An aspartate projected from a helix of the target, a nuclear transport factor 2 family protein from Actinomycetota, placing a negative charge beside the rings of a tryptophan and a phenylalanine. A nanobody was modelled against this surface and then changed step by step. All structures and effects reported here were computed, and although plausible, they have not been checked by experiment.

Target sequence: MEEEIIASYIGFWDARFAANSGTPNPDDPALREVATGEQLETVINETRANLEQGLAFRPADDPANIQQVTVIEVDGDRAVVQECVVTDGVIVRRDSGQIVNDEVATHNVRGELLLVDGVWRVSLARLVQRWEGVAGCALAS

Starting nanobody: QVQLVESGGGLVQVGGSLRLSCVVSGSVSSSRTMGWYRQAPGKRREMVADISSTGYTDYAGSVKGRFTISRDNAKKTSYLQMNNVKPEDTGVYYCRLGYRQAYWGQGTQVTVSS

Folding the sequences together gives this model.
């Protein structure tokens, strides 16, 4: 159960990044498989905005690969996770590849998931704390 | 440990075809998105295609209609079929697994010659 919750949480961020790579696709069916409620609306709106502004995501060439996800609550069809993650993806202009944002940061995120039709989906992801650079997860402990 | 090994790169004539393969080894969830990126000399790695665990695909505009990504979840393999290749397709092609815990292969060289 906790392994499935963590996998679904990570899968949401994969799907979000993929939907915003290349040509952002706010209608990507994968988003509805991984998100629900408020978070689904948020990710669709974010993806639409990136499409309209000519922006796309590009993953880091040498990713830090620092991510820690812990289930902190499971109550029936609801779960809460705590994540510490280094975000090092890049935002670029689609037409030129020009970098718009290459900030590397560490995020402490509180995620909520709901069990919908037997599948855990992310209903909310809230930034709790942010640090510049890659060291924030060590500082948060 | 997760490892990704690309194969199928090489020299191809303009207008020709190549098929790249990426085999994933190690313990990894089948729910992860797989992708292909490429890097031309002096440029940053750029997205070519990705494919979700359930088969939804997305492509860079420069390759849409010419390249096809597919995957075989049982074999932990993604494929990039490159048709009607152009000189600008020259570069090192990298397969990728995931985004937040991302894994890259070592890359395979594709060179398009006239």
């Amino acid at each position: 159960m906790e392994e499935e919750i963590i996998a679904s949480y990570i899968g949401f961020w994969d799907a979000r990044f993929a939907a915003n790579s290349g040509t952002p696709n706010p209608d990507d069916p994968a988003l509805r498989e991984v998100a629900t409620g408020e978070q689904l609306e948020t990710v669709i709106n974010e993806t639409r905005a990136n499409l309209e502004q000519g922006l796309a995501f590009r993953p880091a060439d040498d990713p830090a690969n620092i991510q820690q996800v812990t289930v902190i609550e499971v109550d029936g069809d609801r779960a809460v996770v705590q994540e510490c993650v280094v975000t090092d993806g890049v935002i670029v202009r689609r037409d030129s590849g020009q970098i718009v944002n290459d900030e590397v940061a560490t995020h402490n995120v509180r995620g909520e998931l709901l069990l919908v039709d037997g599948v855990w989906r992310v209903s909310l992801a809230r930034l709790v704390q942010r640090w510049e650079g890659v060291a924030g997860c060590a500082l948060a402990s | 440990q997760v490892q990704l090994v690309e194969s199928g790169g090489g020299l191809v004539q303009v207008g020709g075809s190549l098929r790249l393969s990426c085999v994933v080894s190690g313990s990894v969830s089948s729910s992860r998105t797989m992708g292909w990126y490429r890097q031309a000399p002096g440029k940053r790695r750029e997205m070519v295609a990705d494919i979700s665990s359930t088969g939804y695909t997305d492509y860079a505009g420069s390759v849409k209609g010419r390249f096809t990504i597919s995957r075989d979840n049982a074999k932990k393999t993604s494929y990039l079929q490159m048709n009607n290749v152009k000189p600008e397709d020259t570069g090192v092609y990298y397969c990728r697994l995931g985004y937040r815990q991302a894994y890259w292969g070592q890359g395979t060289q594709v060179t398009v010659s006239s």

Residues are numbered sequentially along each chain, without an antibody numbering scheme. The aspartate, target D14, met the nanobody's CDR1 and CDR3 loops, while CDR2 lay against target P29 and A30 and the framework covered target P59 to P63. Each step was made from, and compared with, the best design so far, called the parent sequence.

The first step was R32H+Y99M. Binder R32, in CDR1, had formed a salt bridge with target D14. Binder Y99, in CDR3, had hydrogen-bonded to D14 through its backbone and rested against target D14, F17, A18 and P59. The pair was predicted to destabilize the complex, and the variant could not be placed reliably. Histidine is mostly uncharged and methionine has no ring, so either change could have been responsible.

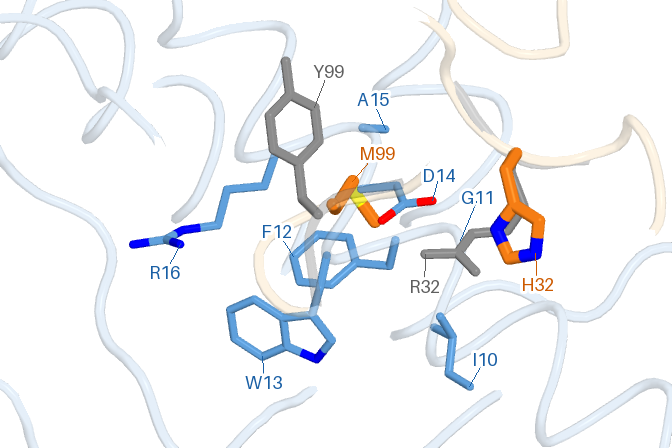
R32H+Y99M is overlaid on the parent pose near target I10 to R16, with old side chains in gray, new ones in orange and target residues in blue. In every panel, a dashed line is a polar contact in that particular model; the text goes by what most predictions agree on, which may be fewer bonds.

The second step, R32T, changed only the arginine that paired with target D14. Predicted affinity decreased. No dependable pose emerged, but threonine is short and neutral, which suggested that the charge and reach of arginine mattered here.

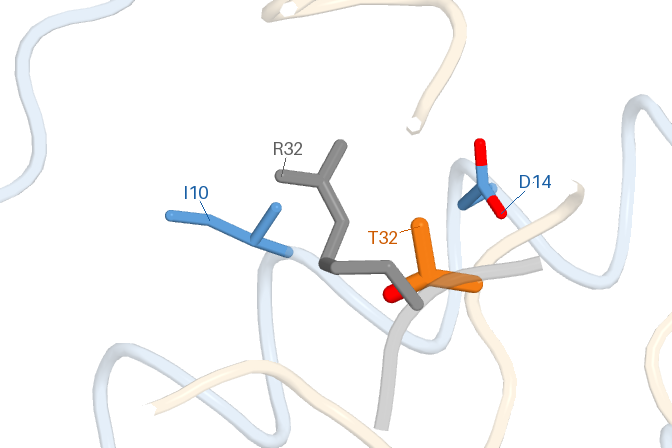
R32T is shown with target I10 and D14.

Next door in CDR1, T33K replaced a threonine that only grazed target D14 and A18. This change was predicted to diminish binding, and the lysine's contacts remained uncertain. A nearby aspartate was evidently no guarantee that another positive charge would help, perhaps because binder R32 already served as its partner.

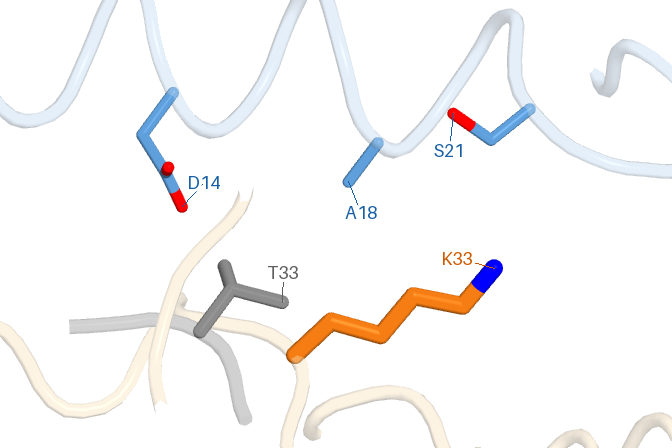
T33K appears beside target D14, A18 and S21.

D58N+Y99R altered a CDR2 aspartate lying loosely against target A18, S21 and T23, along with the tyrosine that covered target F17 and P59. Together they lowered predicted affinity and left no trustworthy pose. Arginine may have been a poor substitute for a ring on this largely nonpolar patch, though its effect could not be separated from that of D58N.

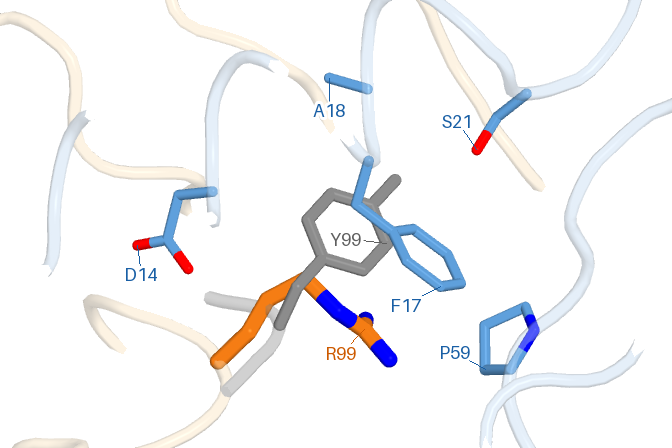
The Y99R change is shown among target D14, F17, A18, S21 and P59.

In CDR2, T54D exchanged a threonine that made only faint contact with target E33. The complex was predicted to become less stable. Its geometry was unresolved, but repulsion between the new aspartate and the target's glutamate offered a reasonable explanation.

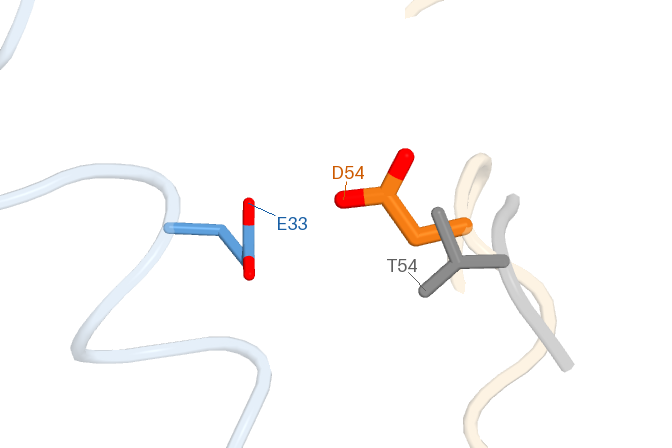
T54D is drawn with target E33.

The sixth step, R100N, replaced a CDR3 arginine that lay along target W13, Q67 and V85 and formed a salt bridge with target E83. Predicted affinity fell, and no clear binding arrangement was found. Asparagine presumably lacked both the length to cover that surface and the charge to complement the glutamate.

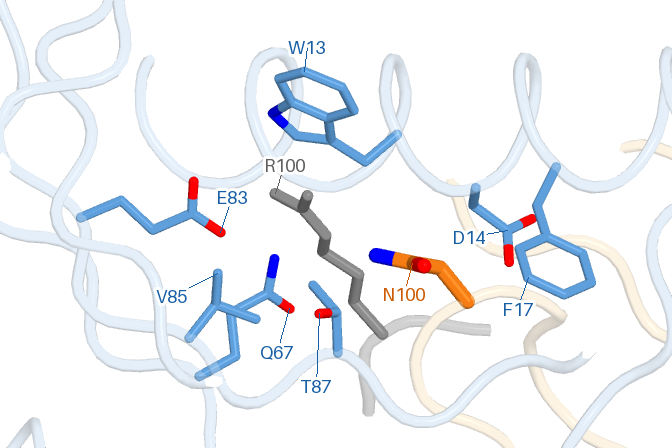
R100N is shown with target W13, D14, F17, Q67, E83, V85 and T87.

Y99T put a small, branched residue in place of the tyrosine that touched target D14, F17, A18 and P59. It was predicted to destabilize the complex. Without a reliable pose the cause could only be inferred, but threonine seemed too small to span the gap between the target's helix and its proline.

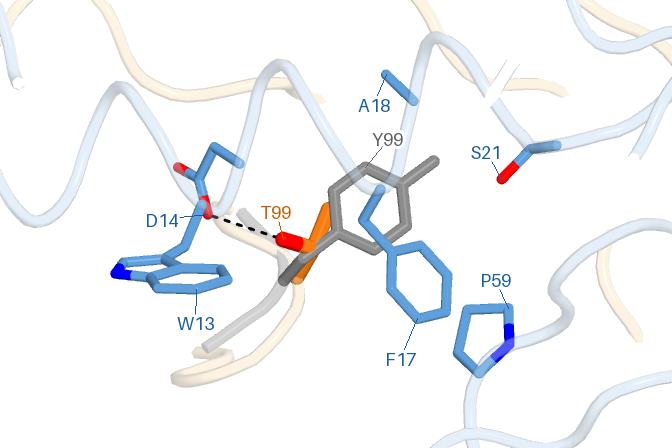
Y99T appears amid target W13, D14, F17, A18, S21 and P59.

Y99K offered the same target patch a long, charged side chain instead of the ring. Predicted affinity decreased here too, with the new contacts undetermined. Methionine, arginine, threonine and lysine had now all appeared in poorer variants, the last two as single changes. The likeliest common cause was loss of the broad aromatic face, which neither length nor charge replaced.

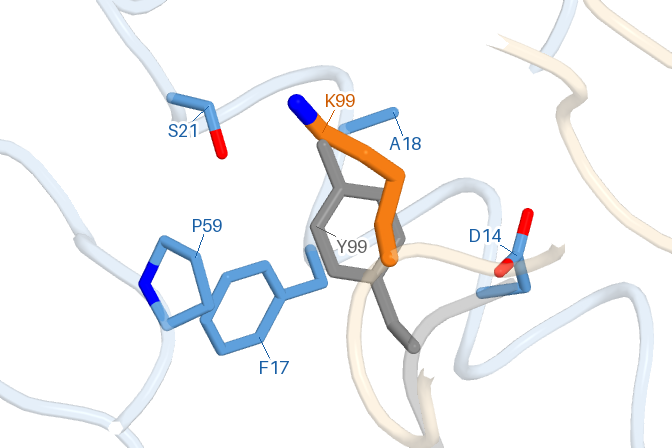
Y99K is drawn with target D14, F17, A18, S21 and P59.

The ninth step, Y56K, replaced the CDR2 tyrosine resting on target P29 and A30. This change was predicted to boost binding and entered the parent sequence. The lysine hydrogen-bonded to the backbone of target A18, S21 and T23 and leaned on target A19. Binder T54 gained a hydrogen bond to target D28 and contact with A30, while binder D58 settled against target S21. Backbone carbonyls exposed at the end of a helix suit an ammonium group, so the benefit probably came from these bonds together with the closer fit of the loop.

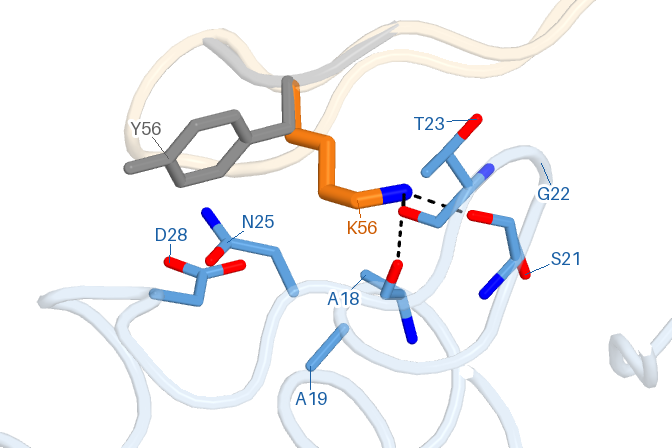
Y56K is shown near target A18, A19, S21 and T23, with the earlier binder overlaid on the new pose.

S52W+T54N followed, also in CDR2. Binder S52 had just brushed target A18, and binder T54 held its new contacts with target D28 and A30. Predicted affinity dropped sharply, and the variant had no convincing pose. Tryptophan may have crowded the helix, or asparagine may have disturbed the threonine's contacts, but the loss could not be assigned to either alone.

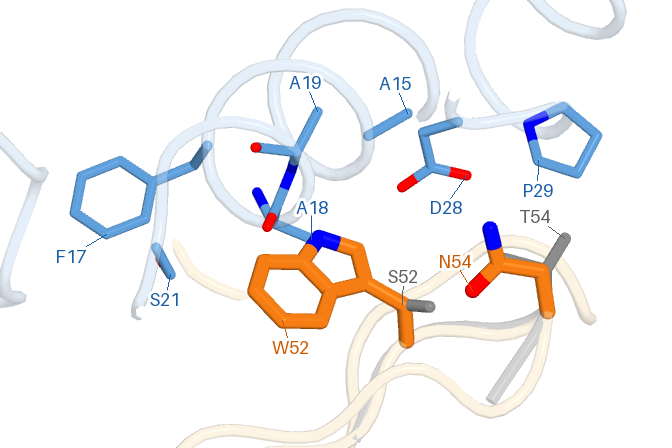
S52W+T54N is overlaid on the parent pose near target residues including A18, D28 and P29.

D58S shortened the CDR2 aspartate that now sat against target S21 and G22. The change was predicted to diminish binding. Serine scarcely reached those residues, binder T54 lost its hydrogen bond to target D28, and binder K56 lost contact with target A19. The aspartate therefore seemed to help hold its neighbours in place in this pose.

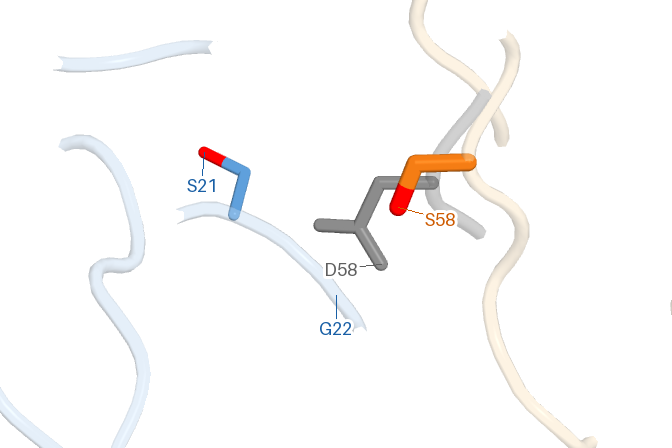
D58S appears beside target S21 and G22.

The twelfth step, S52F, changed only the serine at the edge of target A18. It was predicted to destabilize the complex, and the ring could not be located with confidence. Both variants with a large aromatic residue here had fared poorly, consistent with a shortage of room.

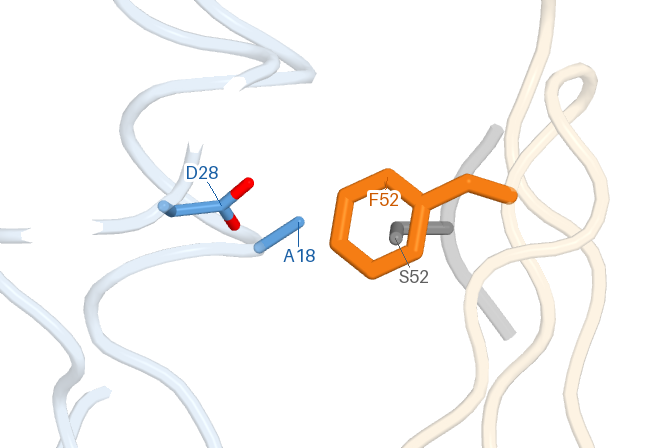
S52F is shown with target A18 and D28.

In CDR3, A102L enlarged an alanine whose backbone hydrogen-bonded to target N65. Predicted affinity increased, and the change joined Y56K in the parent sequence. Leucine preserved the backbone bond while its side chain reached target P63 and N65. It probably helped by burying surface that the alanine's methyl group had left uncovered.

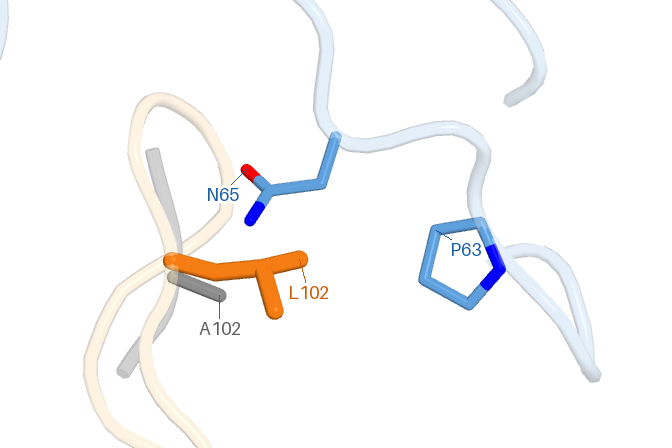
A102L is drawn with target P63 and N65.

R100N was then tried in this newer parent sequence, where the arginine still touched target W13, Q67 and V85 and paired with E83. Once more it was predicted to diminish binding. The asparagine contacted target Q67 and made a backbone hydrogen bond to target D14, while binder Q101 traded one hydrogen bond with Q67 for another. These adjustments apparently did not make up for the missing salt bridge and the lost contact with W13 and V85.

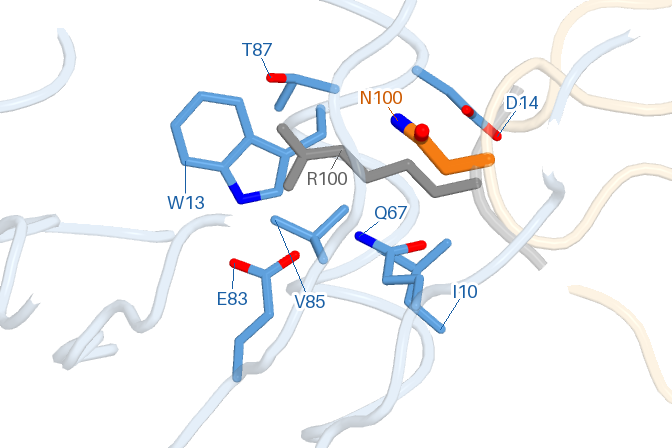
R100N appears among target I10, W13, D14, Q67, E83, V85 and T87.

S31L replaced a CDR1 serine that made glancing contact with target G11. The change was predicted to stabilize the complex and was carried forward. Leucine lay against target V34, suggesting that a longer nonpolar side chain could pick up hydrophobic contact beyond the reach of serine.

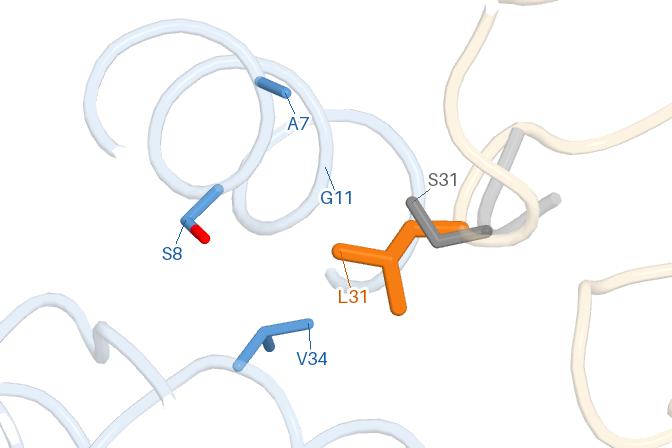
S31L is shown near target A7, S8, G11 and V34.

The sixteenth step was T54L+K56Y in CDR2. Binder T54 had hydrogen-bonded to target D28 and touched P29 and A30. Binder K56 had bonded to the backbone of target A18, S21 and T23 and touched A19 and N25. Predicted affinity increased, and both changes were kept.

The pose shifted, bringing binder L54 against target E33 and the restored Y56 onto target P29 and A30. Binder L31 now met target A7, and binder T33 gained contact and a backbone hydrogen bond with target D14. In exchange, binder R32 lost its packing against D14, though not the salt bridge, and binder D58 lost interactions with target S21 and G22. Since lysine had outperformed tyrosine when position 54 was threonine, the preference at 56 may have depended on its neighbour. Leucine was never tried alone, however, so the credit belonged to the pair.

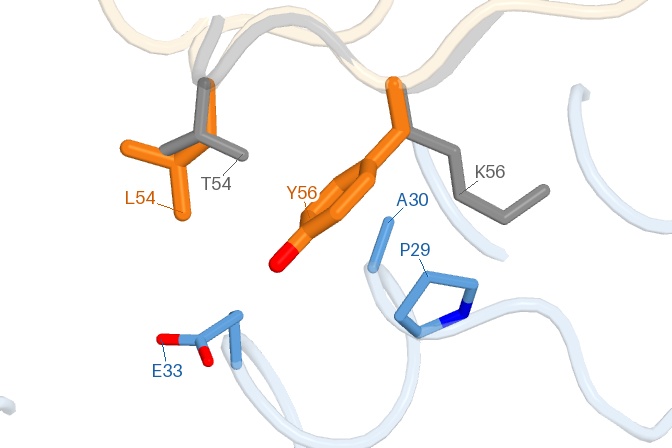
T54L+K56Y is shown with target P29, A30 and E33, with the earlier binder overlaid on the new pose.

This was the best design overall. It differed from the start by S31L+T54L+A102L, was predicted to bind far better, and had a confidently modelled interface.

Final nanobody: QVQLVESGGGLVQVGGSLRLSCVVSGSVSSLRTMGWYRQAPGKRREMVADISSLGYTDYAGSVKGRFTISRDNAKKTSYLQMNNVKPEDTGVYYCRLGYRQLYWGQGTQVTVSS

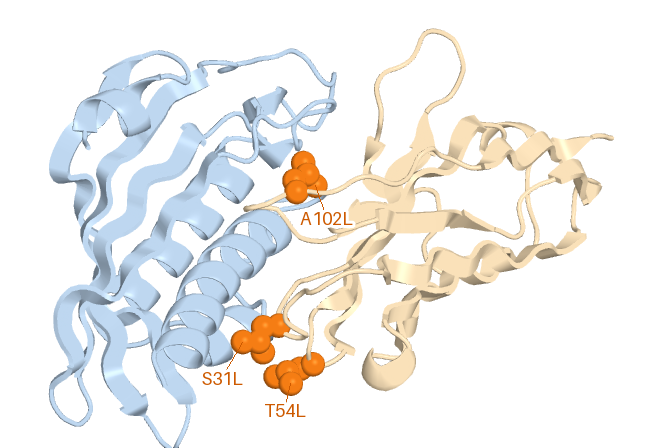
The whole final complex is shown with the target in pale blue, the binder in pale orange and the side chains that differ from the start as orange spheres.

For this target, the predictions favored a binder with arginine at 32 to pair with target D14, a tyrosine ring at 99 across target F17, A18 and P59, and arginine at 100 running past target W13 and V85 to E83. In the binder's framework, Y37 and W104 covered target P59 and R45 paired with target D61, although these positions were never varied. Around that core, the predictions favored leucine at 31 and 102, and leucine at 54 combined with tyrosine at 56, whereas lysine was preferred at 56 alongside T54. They weighed against shortening the arginines at 32 and 100 to neutral residues, removing the ring at 99, or introducing a bulky aromatic at 52, lysine at 33, aspartate at 54 or, in the K56 background, serine at 58.